# Reading a nanobody interface on peptidyl-tRNA hydrolase, mutation by mutation

Target, peptidyl-tRNA hydrolase: MKQVIAARTDIGMGQGKLAAQVAHASLNAYEYTDDRAVRRWKDEGQTKVVVKVGSERELYERSEEAKRAGLPTGLISDAGRTQLEPGTPTALAIGPAPDADVDQITGDLSLF
Starting binder, a nanobody: EVQLVESGGGLVQPGGSLRLSCAASGFRSSPYYGAWFRQAPGKEREGVSGINTGSGDTYYADSVKGRFTISSDNAKNTVYLQMNSLRPEDTAVYYCARIYLNNGGFLKPIFYNYWGKGTLVTVSS

Structure prediction before any mutation:
């Protein structure tokens, strides 16, 4: 069981903002994960891997691929408290799910 | 198993009112952003209103401001949309959706993972 978080490298996030966006994505995908999968993931130490993506388009494409595969997803953008306008995506978490299932979506992406 | 179920749609005359409900079951007990979207035939799904159930903050599309009111009952795990002064252009299938907090894409459908089946609202003479 693992969770993979794809974070954008093309938008100049500072280290603190990157860390926060990764954490938001991780927690968001966890909330969509069924209890049995969560228990297995927690028992295995809640493994998380952060990988790179180079564009907004690639985040959207990977999000749709993961949803089609029935995997838990968390697509995150910058928080906006004053608007209901489309946000810019910053990070995508996939899983927790079996390693092989997550690798089908993210296995070609470089480690951060 | 998680579910969102809309109710309260129907046929109403211009100037009338409807109250939509979105009942949720099977969700984790966590703060969330609840939203209503609508889709008219031949058009893209558009954001109508949203509520942050943690802070109580609400948002409205310009086309519905002053006519629609979103609210939540956290004890019942239900989000409501009170629609007043309805117009023919409000005719659409209304969907409720949910996303856990700390997400900036409130009215962009791709961010939402849980959706209801929709309830039809028809505003006509």
């Amino acid at each position: 069981m693992k969770q993979v978080i794809a974070a954008r490298t093309d938008i100049g996030m500072g280290q603190g903002k990157l860390a926060a966006q990764v954490a938001h994505a991780s927690l968001n995908a966890y909330e969509y994960t069924d209890d049995r999968a969560v228990r297995r993931w927690k028992d295995e130490g809640q493994t998380k891997v952060v990988v790179k993506v180079g564009s907004e388009r690639e985040l959207y494409e990977r999000s749709e691929e993961a949803k089609r595969a029935g995997l838990p997803t968390g697509l995150i953008s910058d928080a906006g408290r004053t608007q209901l306008e489309p946000g810019t995506p910053t990070a995508l978490a996939i899983g927790p799910a079996p390693d092989a299932d997550v690798d089908q979506i993210t296995g070609d992406l470089s480690l951060f | 198993e998680v579910q969102l179920v809309e109710s309260g749609g129907g046929l109403v005359q211009p100037g009338g009112s409807l109250r939509l409900s979105c009942a949720a079951s099977g969700f984790r007990s966590s703060p969330y952003y609840g939203a209503w979207f609508r889709q008219a035939p031949g058009k893209e799904r558009e954001g109508v209103s949203g509520i942050n159930t943690g802070s109580g903050d609400t948002y409205y599309a310009d086309s519905v401001k002053g006519r629609f009111t979103i609210s939540s009952d956290n004890a019942k795990n239900t989000v409501y949309l009170q629609m007043n002064s309805l117009r023919p252009e409000d005719t659409a299938v209304y969907y409720c959706a949910r996303i856990y907090l700390n997400n900036g894409g409130f009215l962009k459908p791709i961010f939402y993972n849980y959706w209801g089946k929709g309830t039809l609202v028809t505003v006509s003479s």

What does the binder face? The target is an enzyme that frees peptides from tRNA. The starting nanobody meets a helical stretch holding His24, Tyr30, Glu31, Tyr32 and Asp35, a second helical patch around Tyr60, Glu64 and Lys67, and a strand running from Thr73 to Ser77. The surface mixes acidic, aromatic and greasy features. Most of the binder's contacts come from CDR3, with help from CDR1. Numbering is sequential along each chain, not an antibody scheme.

How is each effect known? Every structure and outcome here is computed, not measured: each reported effect rests on how a structure prediction model scores the interface. Whether any of these designs binds is unknown. Each variant is compared with the reference, meaning the best design so far.

## Tyr100→Pro/Asn113→Arg

In the starting binder, CDR3 Tyr100 packs against the target's Glu31 and Tyr32. Asn113, near the end of CDR3, packs against Tyr32 and hydrogen-bonds Thr73. What happens when they become proline and arginine?

Prediction: the variant is computed to be strongly favorable, and both mutations enter the reference. Pro100 adds contact with Asn28. Arg113 reaches Lys67 and hydrogen-bonds the backbone of Leu71 while keeping Tyr32 and Thr73. The longer side chain at 113 plausibly helps by covering more surface, but the two effects are not separated.

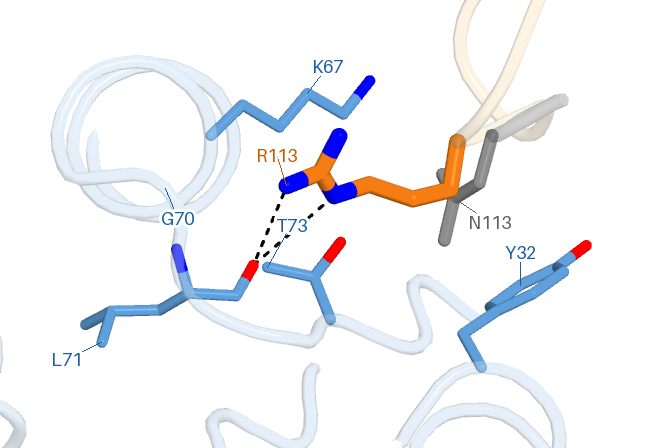
Close-up of Asn113→Arg beside the target's Tyr32, Lys67, Gly70, Leu71 and Thr73, with the old side chain gray, the new one orange and target residues blue. Each close-up shows one of several predicted models, with close polar atoms joined by dashes; the discussion ignores those that don't recur across predictions.

## Pro100→Phe/Arg113→Asn

Pro100 now lies against the target's Asn28, Glu31 and Tyr32, and Arg113 spans Tyr32, Lys67, Leu71 and Thr73. Can an aromatic ring serve at 100 while the starting asparagine returns at 113?

Prediction: this variant comes out far behind. Phe100 keeps Glu31 and Tyr32 but not Asn28, and Asn113 gives up Lys67 and Leu71. The whole pose shifts, and the binder's Asn102 loses its hydrogen bonds to His24 and Asn28. The bulkier ring may not suit the proline's place, though either mutation could be responsible.

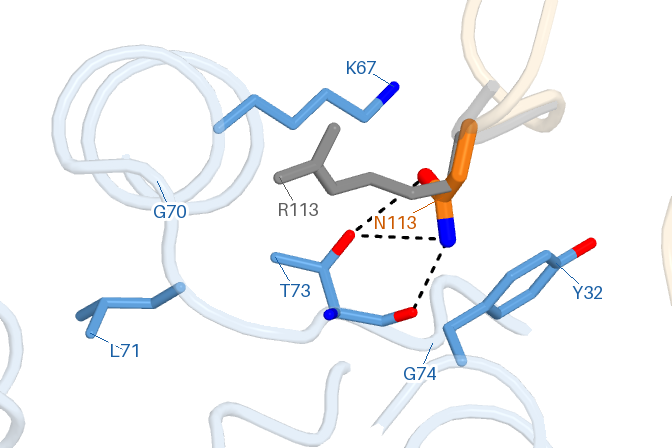
Close-up of Arg113→Asn with the target's Tyr32, Lys67, Gly70, Leu71, Thr73 and Gly74.

## Pro100→Ala/Ile110→Met/Phe111→Asn

In the reference, Ile110 packs against the target's Tyr60, and its backbone hydrogen-bonds Lys67. Phe111 rests on Leu75, Ile76, Ser77 and Pro89, while Pro100 sits by Asn28, Glu31 and Tyr32. Do smaller or more flexible side chains serve here?

Prediction: the variant is computed to be highly unfavorable, and the model no longer places the binder with confidence, so there are no new contacts to read. Putting polar asparagine where a phenylalanine meets greasy residues is a likely contributor, but the three mutations cannot be told apart.

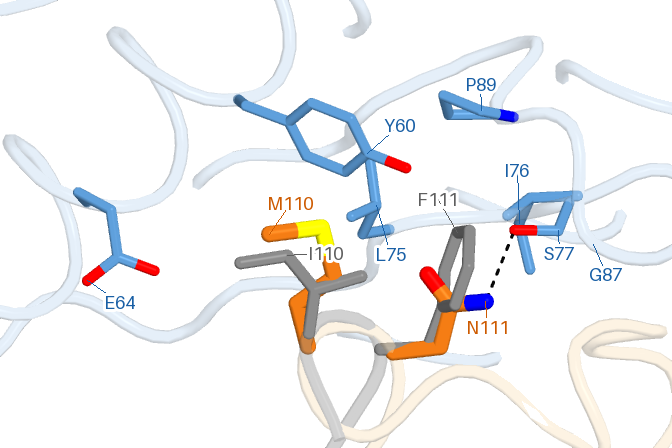
Close-up of Phe111→Asn and Ile110→Met with the target's Tyr60, Glu64, Leu75, Ile76, Ser77, Gly87 and Pro89.

## Gly104→Ile

Gly104, in the middle of CDR3, makes only light contact with the target's Ser77 and Ala79. Would a branched, greasy side chain use that space better?

Prediction: it comes out behind. Ile104 still makes only slight contact, now with Ser77 and Gly80. Meanwhile Asn102 loses its hydrogen bond to His24, and Asn103 loses those to Asn28 and the backbone of Ser77. The added bulk seems to gain little while disturbing polar neighbors.

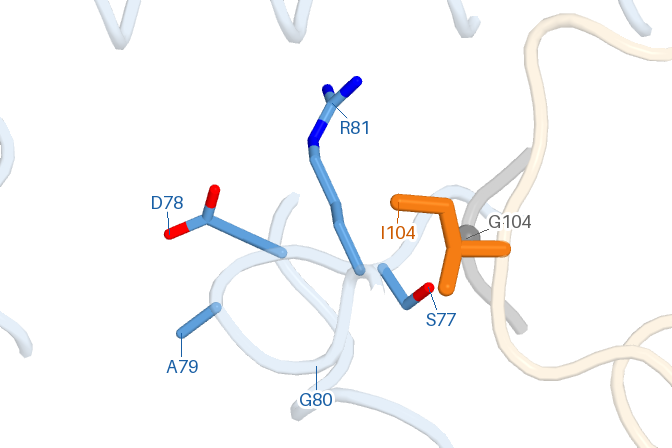
Close-up of Gly104→Ile with the target's Ser77, Asp78, Ala79, Gly80 and Arg81.

## Ser30→Glu/Asn102→Phe/Gly105→Leu

Asn102 hydrogen-bonds the target's His24 and Asn28. Ser30 in CDR1 lightly meets Glu31, and Gly105 lightly meets Ser77. How do an acid and two greasy side chains fare in their places?

Prediction: the variant falls far behind. Glu30 has no steady contact, Phe102 packs only against Leu27, and Leu105 gains nothing lasting. Phenylalanine cannot replace the hydrogen bonds of asparagine's side chain, and an acid near Glu31 risks repulsion. The share of each mutation is unknown.

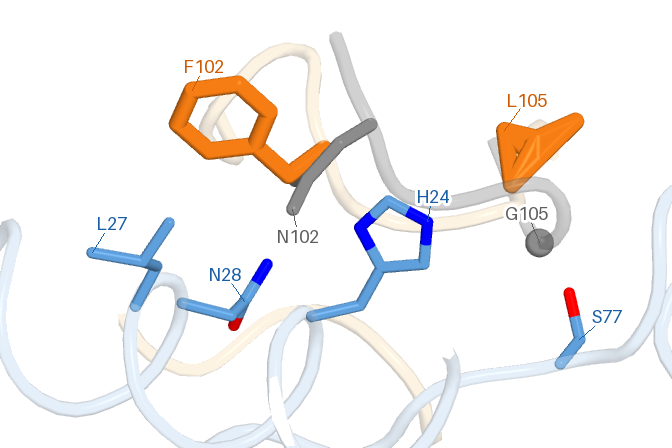
Close-up of Asn102→Phe and Gly105→Leu with the target's His24, Leu27, Asn28 and Ser77.

## Arg98→Ala/Ile99→Phe/Asn103→Met

Arg98 hydrogen-bonds the target's Tyr32 through its backbone, and Ile99 grazes the same residue. Asn103 hydrogen-bonds Asn28 and the backbones of Leu75 and Ser77, and packs against Ile76. What follows if all three change?

Prediction: this is computed to be heavily unfavorable, with no reliable placement of the binder. Methionine cannot offer asparagine's hydrogen bonds, which may matter, but the loss cannot be assigned to one position.

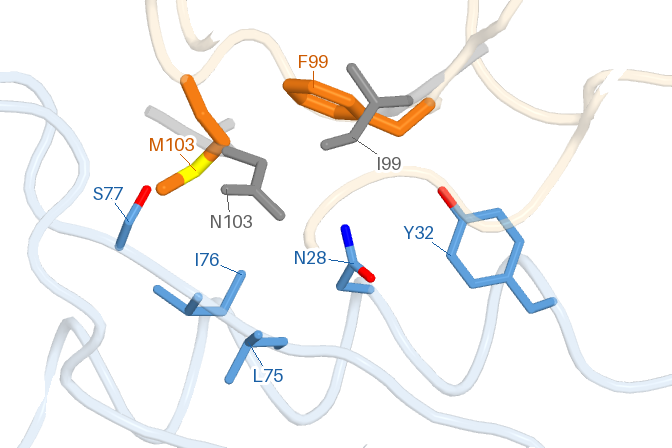
Close-up of Asn103→Met and Ile99→Phe with the target's Asn28, Tyr32, Leu75, Ile76 and Ser77.

## Phe111→Asp

Phe111 lies against the target's Leu75, Ile76, Ser77 and Pro89. Can this position carry a negative charge?

Prediction: the variant comes out far behind, and the model loses its confident placement. With only one mutation, the cause lies at this position. The likely reason is that a small charged side chain cannot replace an aromatic ring among mostly greasy neighbors.

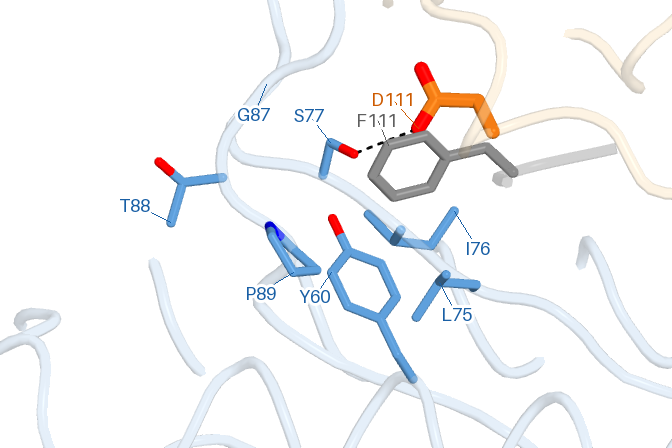
Close-up of Phe111→Asp with the target's Tyr60, Leu75, Ile76, Ser77, Gly87, Thr88 and Pro89.

## Gly105→Leu/Lys108→Gly/Tyr114→His

Gly105 grazes the target's Ser77, Lys108 grazes Pro86, and Tyr114 packs against Tyr32. Does the loop accept a larger 105, a bare 108 and a smaller ring at 114?

Prediction: it is computed to be strongly unfavorable. His114 still packs against Tyr32, and Leu105 lightly meets Gly80 and Arg81, but the pose shifts and Asn102 loses its bonds to His24 and Asn28. Leucine's bulk at 105 may force part of that shift; the combination leaves this open.

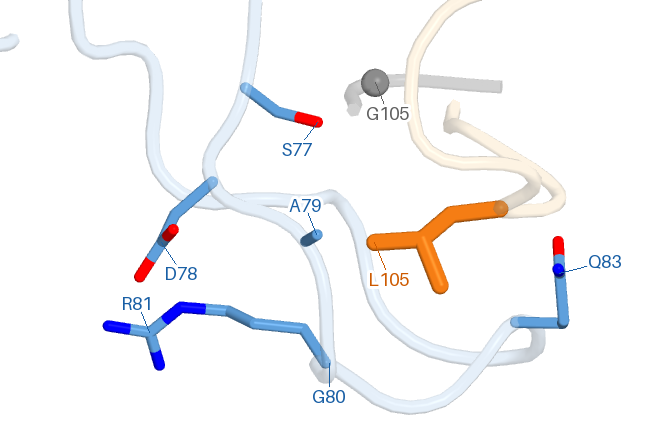
Close-up of Gly105→Leu, the old binder laid onto the new pose, with the target's Ser77, Asp78, Ala79, Gly80, Arg81 and Gln83.

## Arg28→Lys/Gly104→Trp/Arg113→Tyr

Arg28 in CDR1 forms a salt bridge with the target's Asp35 and touches Tyr30, Glu31, Thr33 and Val38. Gly104 grazes Ser77 and Ala79, and Arg113 covers Tyr32, Lys67, Leu71 and Thr73. What do a different base and two aromatic side chains bring?

Prediction: the variant comes out clearly ahead, and all three mutations join the reference. Lys28 loses the salt bridge but keeps Tyr30 and Glu31. Trp104 packs against Asp78, Ala79, Thr82, Gln83 and Pro86, and Tyr113 against Tyr32, Leu71, Pro72 and Thr73. The broad new aromatic contact is the likeliest benefit, though no single mutation can claim it.

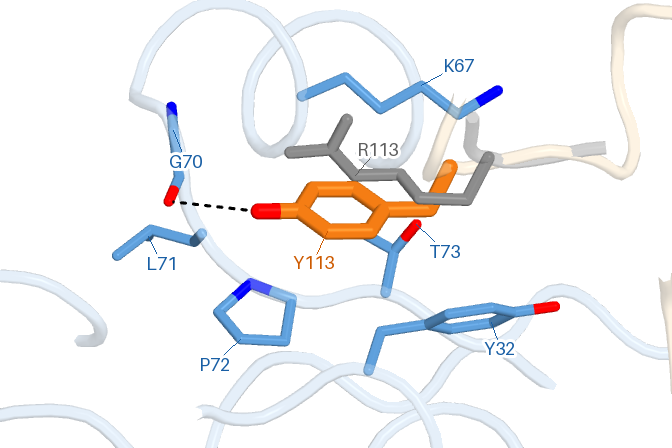
Close-up of Arg113→Tyr with the target's Tyr32, Lys67, Gly70, Leu71, Pro72 and Thr73.

## Pro100→Phe/Asn102→Gly/Tyr113→Phe

Pro100 now packs against the target's Asn28 alone, Asn102 hydrogen-bonds His24 and Asn28, and Tyr113 adds a hydrogen bond to the backbone of Gly70 to its packing. Are these side chains replaceable together?

Prediction: the variant is computed to be deeply unfavorable, without a dependable pose. Glycine at 102 has no side chain to hydrogen-bond with, and phenylalanine at 113 lacks tyrosine's hydroxyl. Either loss could contribute, as could the ring at 100.

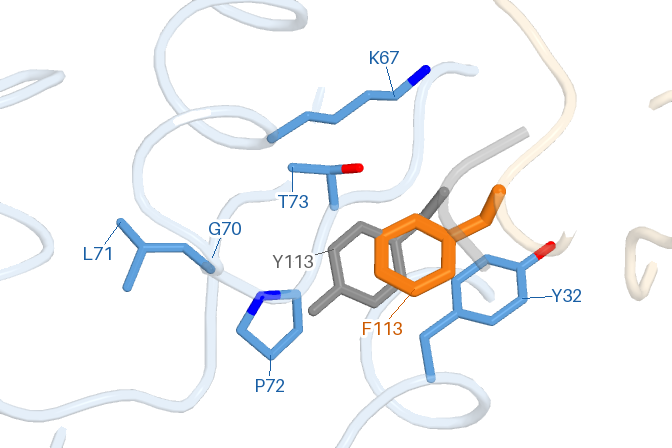
Close-up of Tyr113→Phe with the target's Tyr32, Lys67, Gly70, Leu71, Pro72 and Thr73.

## Tyr113→Gln

Tyr113 packs against the target's Tyr32, Leu71, Pro72 and Thr73 and hydrogen-bonds the backbone of Gly70. Can a purely polar side chain do the same work?

Prediction: it comes out far behind. Gln113 hydrogen-bonds Leu71 and Thr73 and still packs against Tyr32, Pro72 and Thr73, and Lys28 even gains a salt bridge with Asp35. These polar gains apparently do not repay the loss of the aromatic ring.

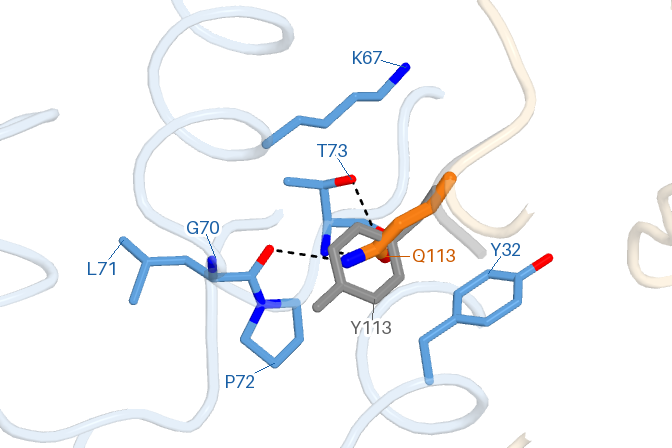
Close-up of Tyr113→Gln with the target's Tyr32, Lys67, Gly70, Leu71, Pro72 and Thr73.

## Phe27→Arg/Leu107→Tyr

CDR1 Phe27 packs against the target's Glu31 and Tyr32, and CDR3 Leu107 packs against Leu84. Might a positive charge near Glu31 and a larger ring at 107 do better?

Prediction: the variant comes out behind. Arg27 only brushes Glu31, Tyr107 has no steady contact, and the pose shifts, costing Lys28 and Ser29 their contacts with the helix. Opposite charge alone seems not to make up for the lost greasy packing, but the two mutations are not separated.

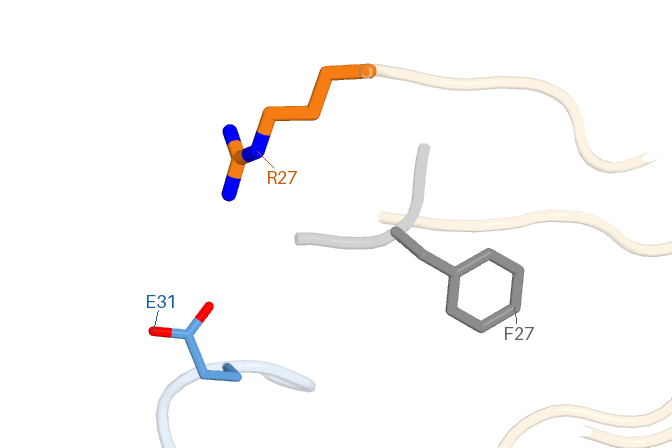
Close-up of Phe27→Arg, the old binder laid onto the new pose, with the target's Glu31.

## Asn103→Thr

Asn103 hydrogen-bonds the backbones of the target's Leu75 and Ser77 and packs against Ile76. What if a compact threonine stands there instead?

Prediction: the variant comes out ahead by a plain margin, and Thr103 is carried forward. Thr103 itself only grazes Asn28 and Gln83. Elsewhere, Lys28 hydrogen-bonds the backbone of Thr33 and packs against Glu31, which Pro100 also meets again. The contacts do not fully explain a gain that comes with lost hydrogen bonds.

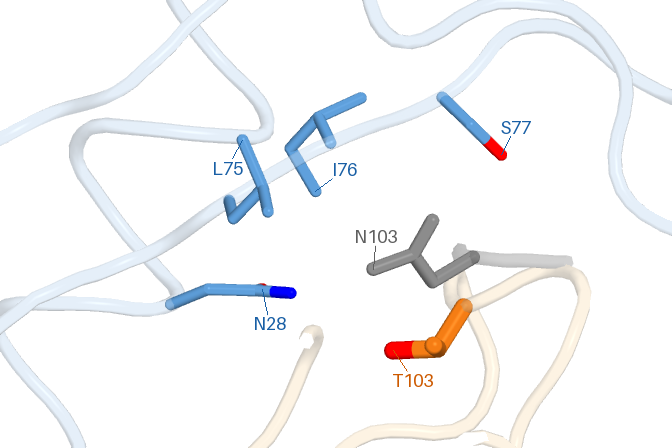
Close-up of Asn103→Thr with the target's Asn28, Leu75, Ile76 and Ser77.

## Lys28→Arg/Tyr113→Gln

Lys28 packs against the target's Tyr30 and Glu31 and hydrogen-bonds both Glu31 and the backbone of Thr33. Tyr113 packs against Tyr32, Gly70, Leu71 and Pro72. Does arginine at 28 make glutamine workable at 113?

Prediction: the pair is computed to be very unfavorable. Arg28 does form a salt bridge with Asp35, but Gln113 no longer touches Tyr32. Losing the aromatic ring is the likely problem, as glutamine also fares poorly here alone; what Arg28 contributes stays unclear.

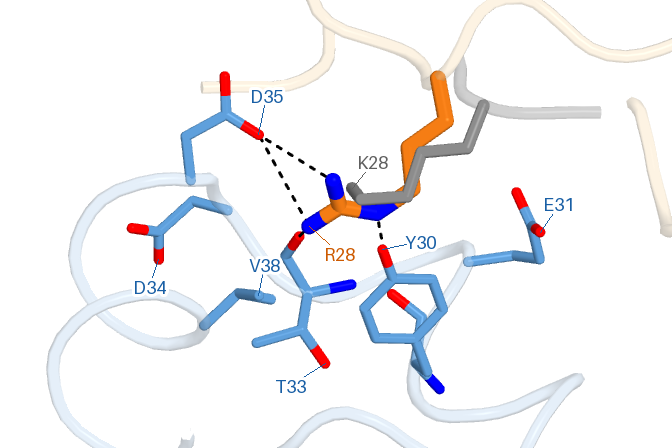
Close-up of Lys28→Arg with the target's Tyr30, Glu31, Thr33, Asp34, Asp35 and Val38.

## Ser29→Asn

Ser29 in CDR1 hydrogen-bonds the target's Glu31 through both its backbone and its side chain. Is a slightly larger polar side chain equivalent?

Prediction: it comes out behind. Asn29 packs against Glu31, but both hydrogen bonds are gone. The larger side chain may not fit as closely beside the acid.

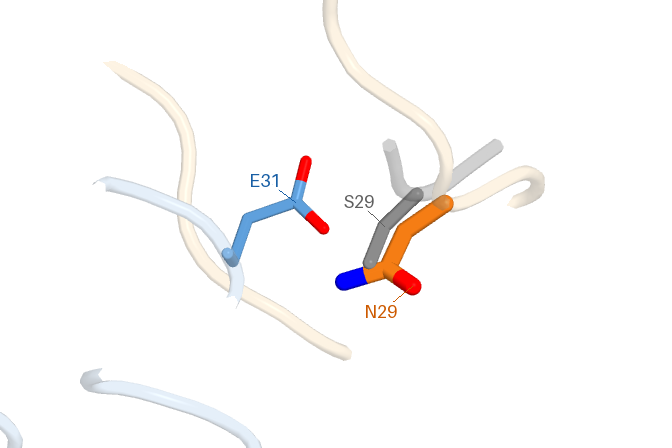
Close-up of Ser29→Asn with the target's Glu31.

## Ser29→His/Tyr59→Ile

Besides Ser29's bonds to Glu31, the reference has CDR2 Tyr59 packing against the target's Leu84. Can histidine and isoleucine take over?

Prediction: the variant falls far behind. His29 still hydrogen-bonds Glu31 and packs against it, but Ile59 has no steady contact, and Phe27 and Lys28 lose their packing on Tyr32 and Tyr30. Isoleucine is smaller than tyrosine and may not reach Leu84; the share of each mutation is unresolved.

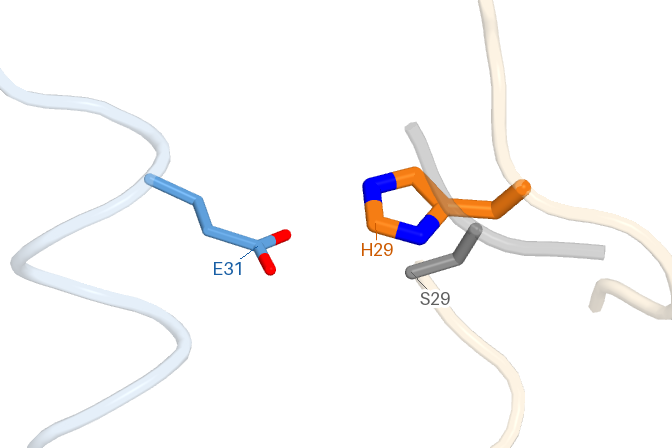
Close-up of Ser29→His, the old binder laid onto the new pose, with the target's Glu31.

## Phe27→Thr/Lys28→Ile/Tyr114→Ile

Phe27 and Tyr114 both pack against the target's Tyr32, and Lys28 serves Tyr30, Glu31 and Thr33. Can this cluster do without its rings and its charge?

Prediction: it is computed to be severely unfavorable, and no trustworthy pose remains. The variant removes two aromatic rings beside Tyr32 and a positive charge beside Glu31, a plausible joint cause that cannot be divided further.

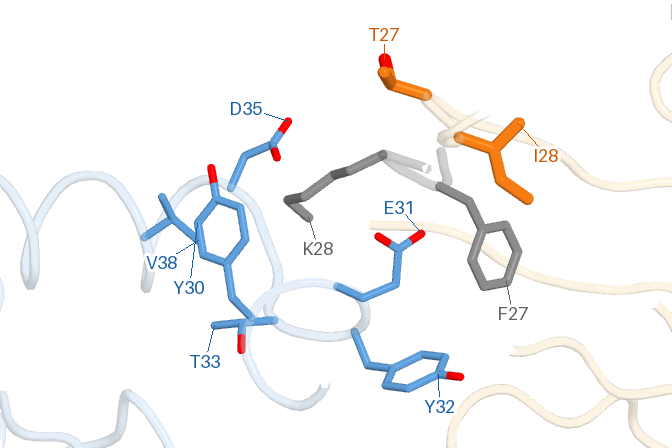
Close-up of Lys28→Ile and Phe27→Thr, the variant laid onto the earlier design's pose, with the target's Tyr30, Glu31, Tyr32, Thr33, Asp35 and Val38.

## Pro100→Leu/Thr103→Asp/Gly105→Trp

Pro100 packs against the target's Asn28 and Glu31, Thr103 grazes Asn28 and Gln83, and Gly105 pairs with Gln83, backbone to backbone. Is there room for more bulk and a charge?

Prediction: the variant comes out far behind. Leu100 adds Leu27 and Trp105 packs against Gln83, but the backbone pairing is lost, Asn102 loses its bond to His24, and Trp104 leaves Gln83. Bulk at 105 may crowd the loop, though the three mutations act together.

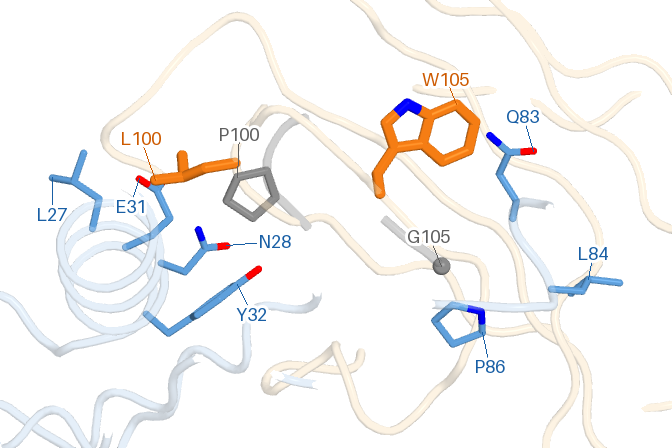
Close-up of Pro100→Leu and Gly105→Trp with the target's Leu27, Asn28, Glu31, Tyr32, Gln83, Leu84 and Pro86.

## The final design

Which design stands at the end? The one reached with Asn103→Thr remains the reference. It carries Arg28→Lys, Tyr100→Pro, Asn103→Thr, Gly104→Trp and Asn113→Tyr, and is computed to be far more favorable than the start.

Final binder: EVQLVESGGGLVQPGGSLRLSCAASGFKSSPYYGAWFRQAPGKEREGVSGINTGSGDTYYADSVKGRFTISSDNAKNTVYLQMNSLRPEDTAVYYCARIPLNTWGFLKPIFYYYWGKGTLVTVSS

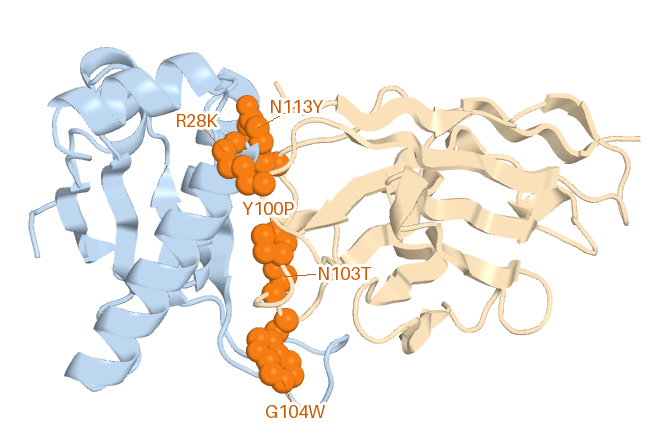
The whole final complex, target pale blue and binder pale orange, with the side chains that differ from the start as orange spheres.

## What does this target want from a binder?

Which positions carry the interface? The predictions favor an aromatic ring at 111 against the target's Leu75, Ser77 and Pro86; aspartate there fails on its own. They also favor tyrosine at 113, against Tyr32, Leu71 and Pro72, where glutamine alone is strongly unfavorable despite its hydrogen bonds. Tryptophan at 104 covers the loop from Asp78 to Pro86. It arrives with other mutations, so its own share is unproven, but isoleucine alone does not help there.

What suits the acidic helix? A small serine at 29 fits beside Glu31 better than asparagine does. A positive charge at 28 suits Glu31 and Asp35, though lysine and arginine are never compared in isolation. Phe27 and Tyr114 appear useful against Tyr32, and Asn102 against His24 and Asn28, but these are tested only in combinations.

What is best avoided? The predictions disfavor trading aromatic packing for polar contacts at 111 and 113. Every variant with bulk at Gly105, or with Pro100 replaced, also falls far behind, always alongside other mutations, so keeping both is prudent rather than proven. Threonine at 103 is a reminder that fewer visible contacts can still come out ahead.